Q: How does a binder cover a greasy patch bordered by positive charges? This site sets valines, leucines and a tryptophan on β-strands among lysines and arginines. It belongs to the chromatin protein Cren7 from Acidilobus.

Target sequence: MAQNLELVKEWVITRKPARVEVGLFELPDGKRRVMSLKKGQEAGYKLIKSWTLAPKHVKALKAQLFRDKSTGKYVRKIVPA

Starting helical minibinder: SKKKELAEFKNGVKKIIDLLPISERVKRVLYSFVDELLDIAENYSLEELQIRLPIAAKEYMKDKDASDYIENIAQMVKDFVEIIMQ

This is the structural model for those sequences.
Amino acid sequence: MAQNLELVKEWVITRKPARVEVGLFELPDGKRRVMSLKKGQEAGYKLIKSWTLAPKHVKALKAQLFRDKSTGKYVRKIVPA
Amino acid sequence: SKKKELAEFKNGVKKIIDLLPISERVKRVLYSFVDELLDIAENYSLEELQIRLPIAAKEYMKDKDASDYIENIAQMVKDFVEIIMQ
């Protein structure tokens, strides 16, 4: 039950933006393929163009540590800041 | 061919969307957007694409969780079409 949880402490987590670096690569046979930038560079393919897929805003998060008064156990929650 | 290249590009973009840390609902919205954009790219000239892509994006921008990626995906499609048509 929510009333049994006592907030012990909380702190802000700055999360790196969720992002994927994307590349259009030319393969040895001349074909063009979209893949993650890392994958294509590791394969040694020729990079033609790259893009970043990422949220426009960094979302701040907050960690909360609760103590369940009935059991004495700790519960951690991640919530929007 | 152009049609085959667009289909392979579409599939590649969908695989990239699978890598994003987003819900399955949002992934499905983005898949639908990619499908629509590549249908437009298949059927229209580059000049018409520049007009039609923002119009298609407008409806998808209403989804607050998907909207973070809509403009990026539209730009990828625009850039790819420029590369393969010229």

A: In general, by matching nonpolar shapes while leaving charges paired or wet. All structures and binding effects here are computed, not measured. Each mutant is built on and compared with the incumbent, the best design so far.

Q: Binder G12 grazes target V34, L19 rests on target V20, and D79 meets target K49 and hydrogen-bonds to W51. Does G12V/L19H/D79W compromise binding?

A: Yes, severely, by prediction. No reliable bound arrangement emerges. Larger side chains may crowd the interface, but no single change can be blamed.

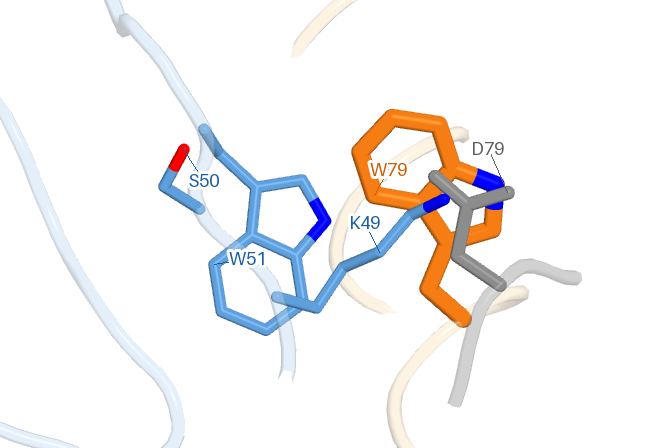
D79W beside target K49, S50 and W51, with the old side chain gray, the new one orange and target residues blue. Here and below, any dashes link polar atoms that lie close in one sampled model; the text counts only contacts that most of the models share.

Q: Binder E24, in helix 2, has no lasting target contact. Verdict on E24K?

A: Predicted neutral, so the incumbent stays. Lysine finds no partner either, which probably explains why reversing the charge matters little.

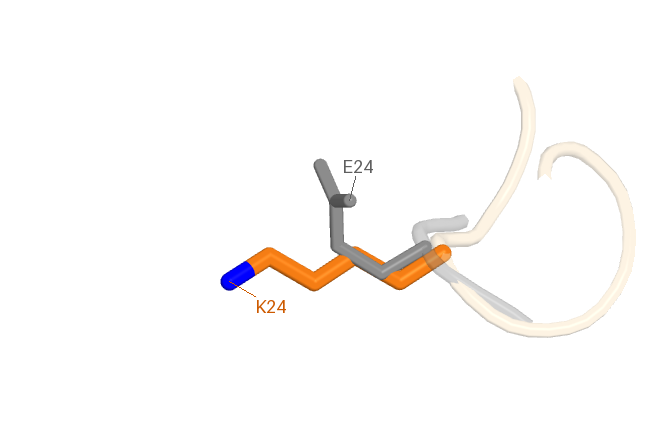
E24K, with no target residue near enough to draw.

Q: E24K/D35N/S67K alters binder positions in helices 2 and 4, all without steady target contact. Which way does affinity shift?

A: Neither way, as modelled. All remain unengaged, suggesting that extra positive charge is tolerated away from the interface.

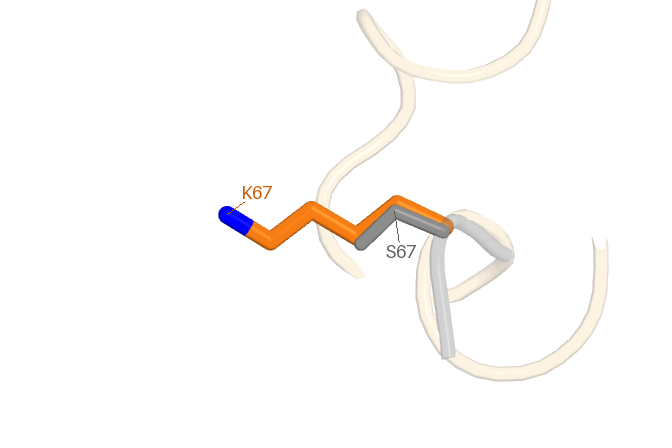
S67K, with no target residue within drawing range.

Q: I need a binder at least as good as the incumbent. Does L30M, at a helix 2 position off the interface, clear that bar?

A: Yes, it is predicted to match. Methionine also stays off the target and plausibly fills leucine's nonpolar role.

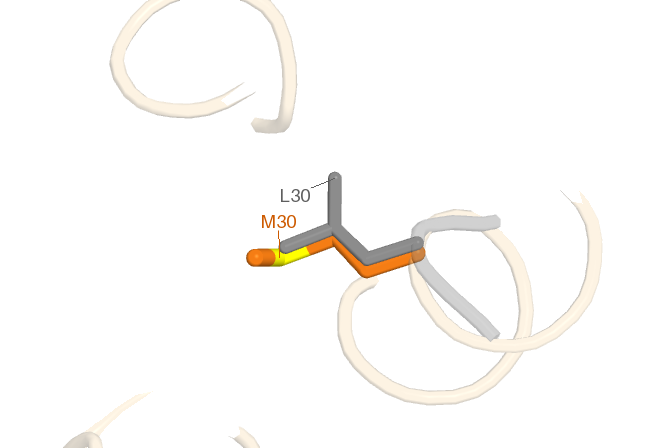
L30M, with no target residue close by.

Q: Binder E8, in helix 1, lies against target R33 and forms a salt bridge with it. Does E8Q compromise binding?

A: No, predicted binding holds. Glutamine keeps the contact without the bridge, while binder L20 leaves target L53. This charge pair seems dispensable.

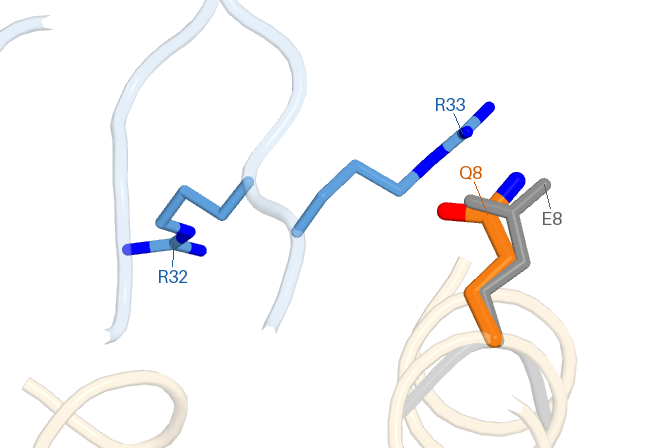
E8Q beside target R32 and R33.

Q: Binder loop residue P21 sits on target A18, while K15 and S32 lack regular partners. Verdict on K15E/P21D/S32R?

A: Neutral in the predictions. D21 only brushes A18, the other two stay unengaged, and binder L20 gains target R19, perhaps in compensation.

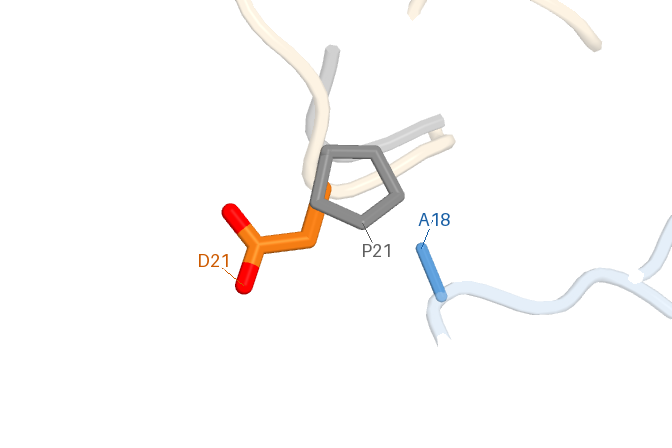
P21D beside target A18.

Q: Binder G12 skims target V34, while helix 4 residues D68 and N72 lean on target P55 and L53, respectively. Which way does G12I/D68F/N72H move affinity?

A: Sharply downward, by prediction, with no dependable docking. Both mutants that enlarge G12 fare badly, hinting at limited room, though each carries other changes.

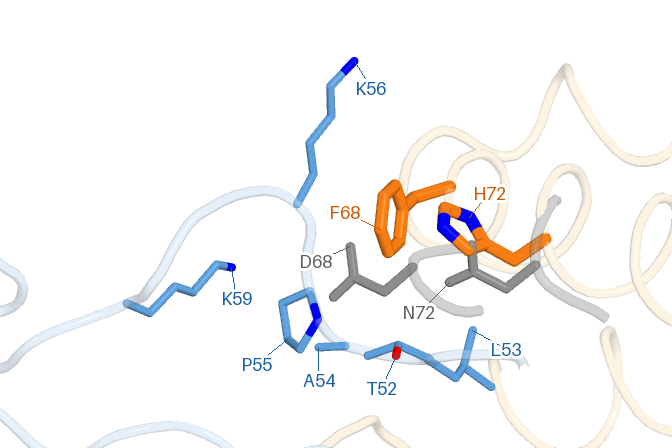
D68F and N72H near target L53, A54, P55 and K56.

Q: Binder E5 forms a salt bridge with target R32, L19 touches target V20, and D79 meets target K49 and W51. Does E5V/L19Q/D79M at least equal the incumbent?

A: Yes, it is a predicted tie and is not carried forward. The bridge and the position 79 hydrogen bond vanish, but Q19 and M79 keep their packing. Binder Y69 leaves target L53, while binder N72 and Q75 reach W51, N72 with a hydrogen bond that may offset the losses.

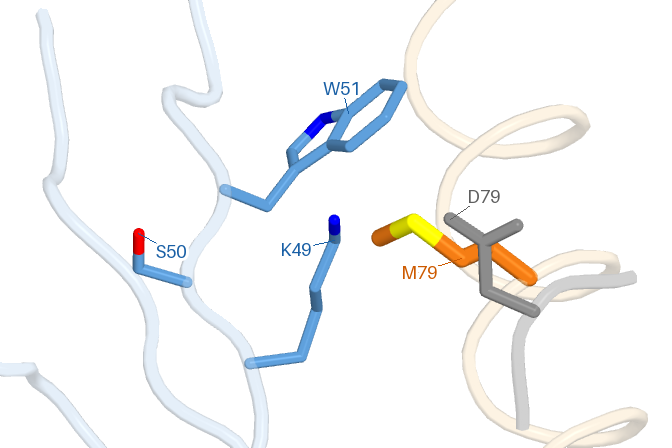
D79M beside target K49, S50 and W51.

Q: Binder V13, in helix 1, scarcely reaches target V34. Does V13E compromise binding?

A: Yes, predicted binding falls steeply. Glutamate still only grazes V34, and binder E71 adds packing against target K56, so contacts don't explain the drop. Burying a charge in nonpolar surroundings is a plausible cause.

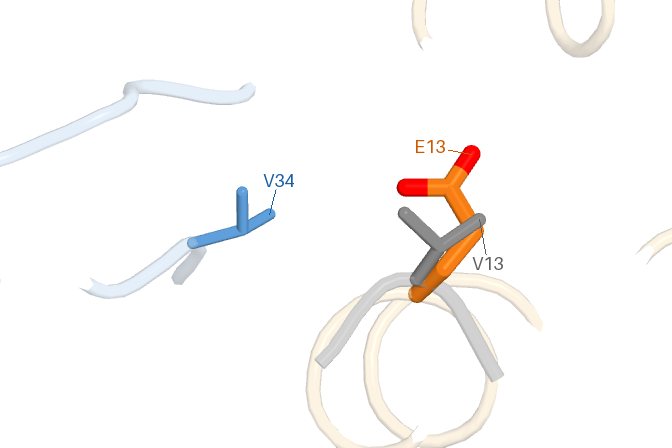
V13E beside target V34.

Q: Binder E71, in helix 4, pairs with the charge of target K56. Verdict on E71D?

A: Computed as neutral. The salt bridge survives, although binder L20 loses target L53. The flexible lysine probably accommodates the shorter acid.

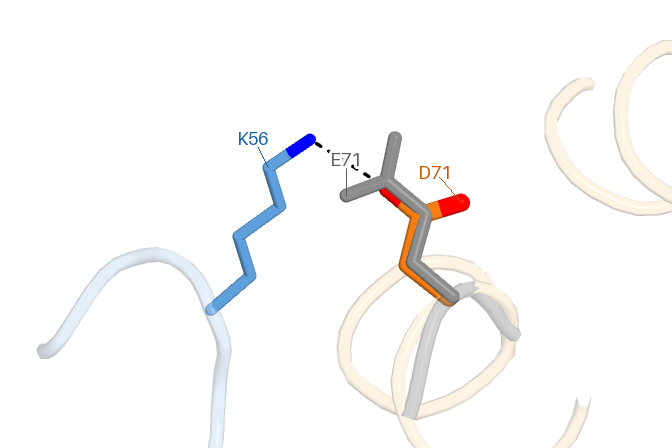
E71D beside target K56.

Q: In helix 4, binder I73, Q75 and I84 lightly touch target L53, W51 and R32, respectively. Where does I73S/Q75Y/I84E send affinity?

A: Downward, in the predictions. S73 and Y75 remain marginal contacts, and binder L20 gains target R19. E84 settles against target L24 and R32 and forms a salt bridge with R32, but binder E5 loses its own. Trading bridges may gain little, while losing two isoleucines may weaken the binder's core.

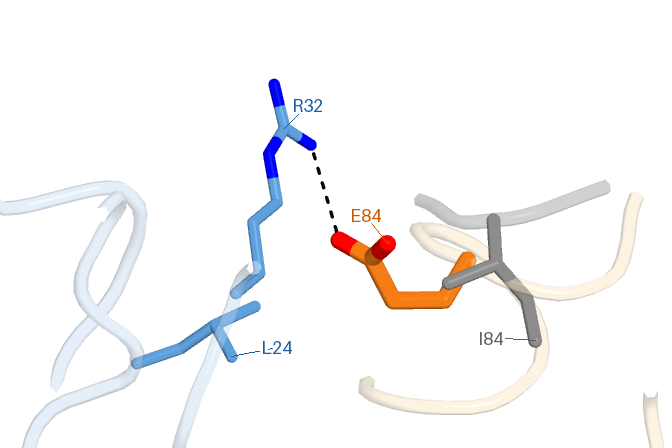
I84E beside target L24 and R32.

Q: Binder Y69 covers target L53, A54 and P55. Does Y69F meet the incumbent's standard?

A: Yes, it is expected to match. Phenylalanine covers the same residues, suggesting that the ring matters more than the hydroxyl.

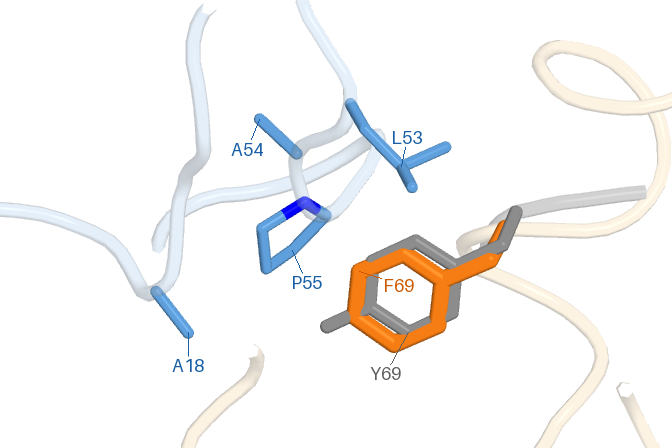
Y69F among target A18, L53, A54 and P55.

Q: Binder D79, in helix 4, lies against target K49 and W51, hydrogen-bonding to the latter. Does D79T compromise binding?

A: Yes, modelled binding weakens. Threonine keeps the packing without the hydrogen bond. The mutant containing M79 loses that bond without harm, so threonine's β-branched shape, awkward in a helix, may be responsible.

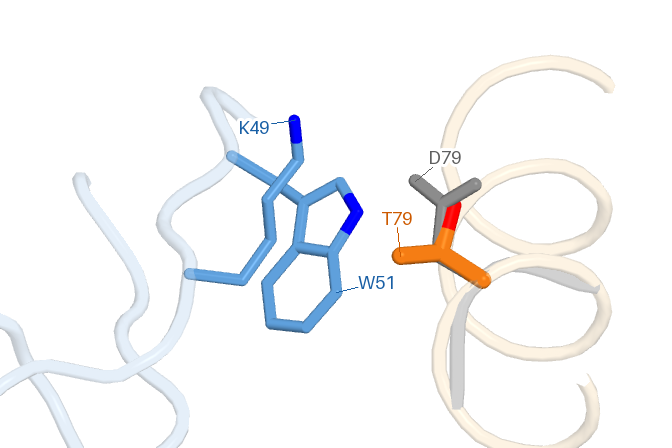
D79T beside target K49 and W51.

Q: Binder F9 rests on target V34, L20 on target V20 and L53, and Y69 on target L53 through P55. Verdict on F9E/L20A/Y69S?

A: Strongly detrimental, as predicted, and no credible complex forms. Stripping several large side chains probably leaves the nonpolar patch uncovered, though their individual contributions are unresolved.

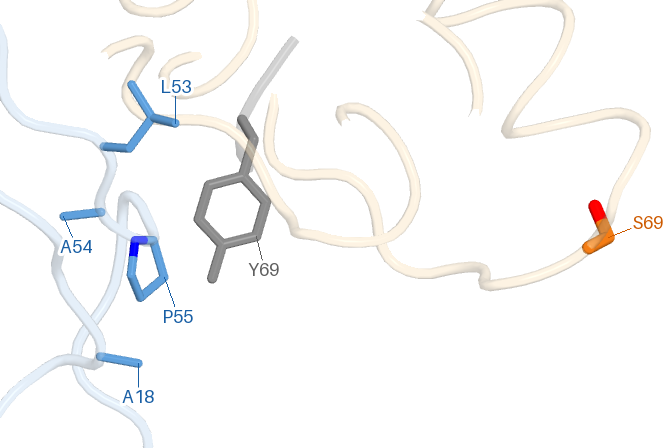
Y69S, overlaid on the earlier design's pose, near target A18, L53, A54 and P55.

Q: Binder F80, in helix 4, contacts target L24. In which direction does F80L shift affinity?

A: Upward; predicted affinity rises, and this mutant becomes the incumbent. Leucine reaches target V34 and W51 as well as L24, and binder F9 gains target L24 and R32. Binder L20, Y69 and N72 lose their packing on target L53. The smaller, nonplanar side chain may let the helices seat more snugly on the strands.

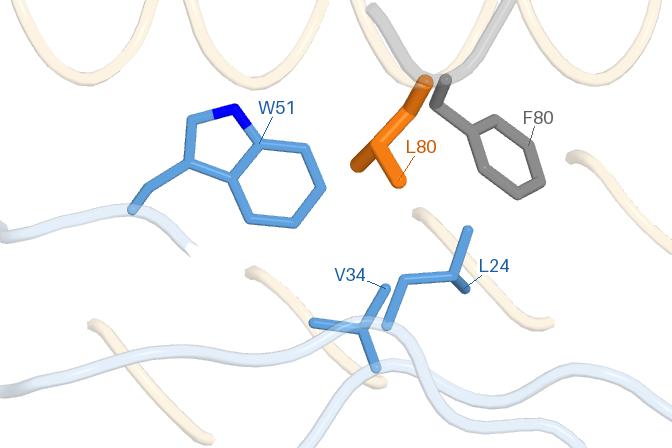
F80L among target L24, V34 and W51.

Q: Binder V13 brushes target V34, Y69 now meets target A54 and P55, and D79 retains target K49 and W51. Is V13E/Y69V/D79L at least as good as the new incumbent?

A: No, it is predicted to fall far short, with no trustworthy placement. V13E is damaging alone and may suffice to explain this.

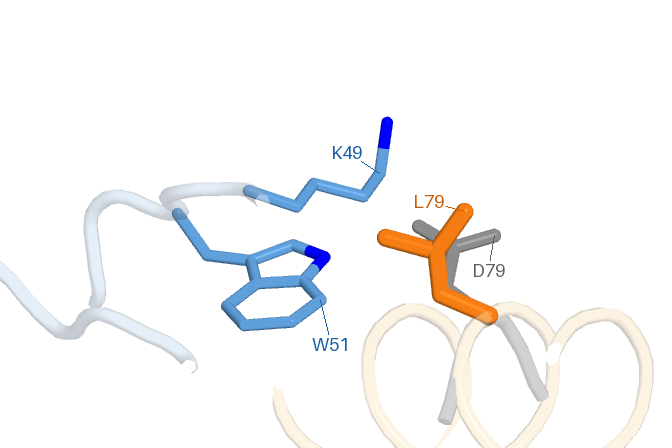
D79L, overlaid on the earlier design's pose, near target K49 and W51.

Q: Binder D68 touches target P55 and shares a backbone-to-backbone hydrogen bond with K56. Binder I73 meets target L53, and L80 sits among target L24, V34 and W51. Does D68L/I73V/L80I compromise binding?

A: Yes, expected binding drops. Positions 68 and 73 keep their contacts, but I80 loses L24. Isoleucine's branching may suit that hollow poorly, although the change isn't isolated.

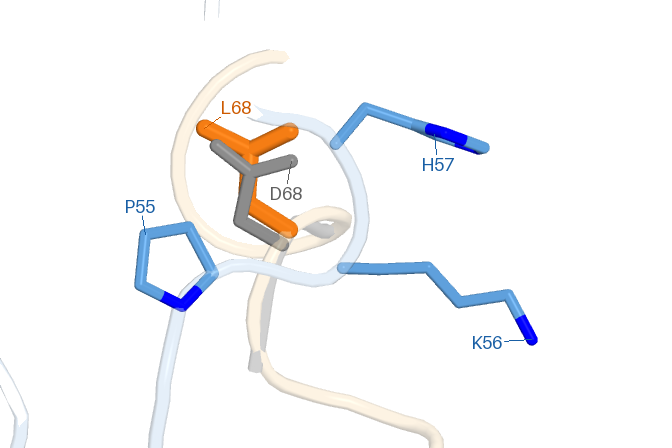
D68L beside target P55, K56 and H57.

Q: Binder K10 in helix 1 and Y31 in helix 2 have no persistent target contact, and V13 just skims target V34. Verdict on K10L/V13I/Y31K?

A: Beneficial by prediction, making it the incumbent. Positions 10 and 31 stay unengaged, and I13 still only skims V34. Binder I16 picks up target V20 as L19 releases it, and binder L20 gains target R19. Binder D68 still bonds to target K56's backbone, but no longer through its own. Better internal packing is a possible cause; the contacts single out no change.

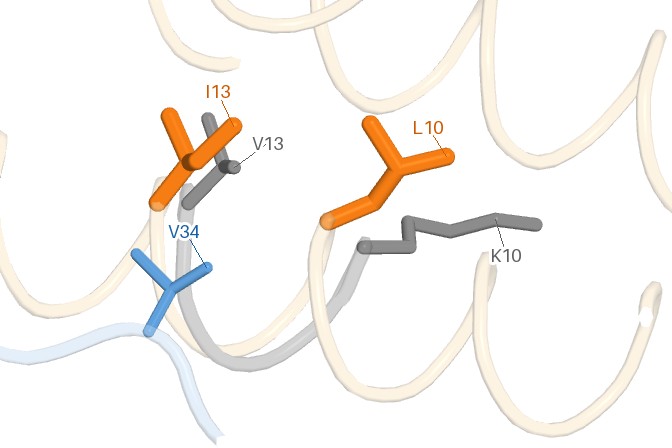
V13I and K10L, shown with target V34.

Q: Binder D79 still touches target K49 and hydrogen-bonds to W51. Which way does D79S push affinity?

A: Neither way; predicted affinity is about the same, so aspartate stays. Serine retains only the packing against W51. The hydrogen bond therefore looks optional, which fits a shape problem for threonine, though that result comes from an earlier incumbent.

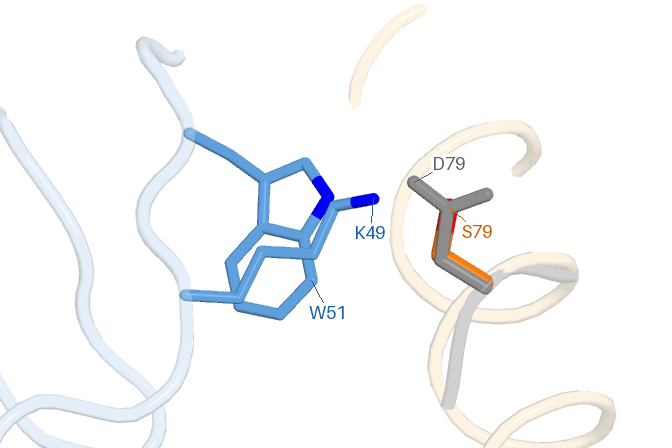
D79S beside target K49 and W51.

Q: Which design is best overall?

A: The one carrying K10L/V13I/Y31K/F80L, which is predicted to bind far better than the start and has a confidently modelled interface.

Its sequence: SKKKELAEFLNGIKKIIDLLPISERVKRVLKSFVDELLDIAENYSLEELQIRLPIAAKEYMKDKDASDYIENIAQMVKDLVEIIMQ

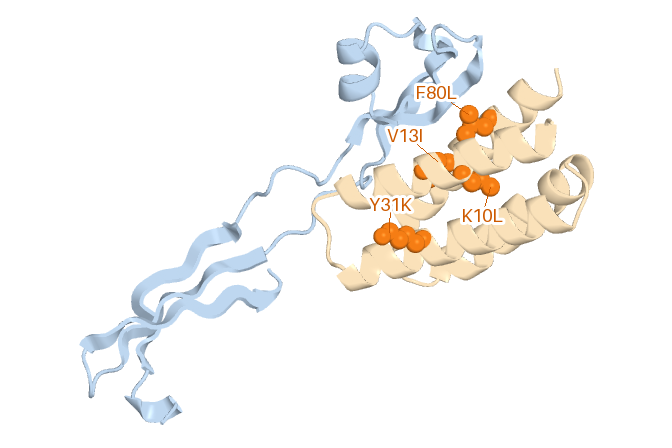
The final complex, with the target pale blue, the binder pale orange and side chains that differ from the start as orange spheres.

Q: What does this target want from a binder?

A: The predictions favor a well-fitted nonpolar face on helices 1 and 4. Binder F9 supplies a ring against target L24, R32 and V34, and I16 an aliphatic group against target V20, V22, M35 and S36. Binder M76 spans target V22, W51 and L53, with nonpolar L20, I73 and I83 extending the cover. At binder position 80, leucine is favored over phenylalanine, while either tyrosine or phenylalanine serves at 69.

The binder's polar rim is more forgiving, accepting glutamine at 8, either acid at 71, and aspartate or serine at 79. The predictions favor keeping 13 nonpolar, and avoiding glutamate there and threonine at 79. Less certainly, since the evidence comes from combined changes, they favor keeping 12 small, avoiding isoleucine at 80, and preserving the large nonpolar side chains that face the strands.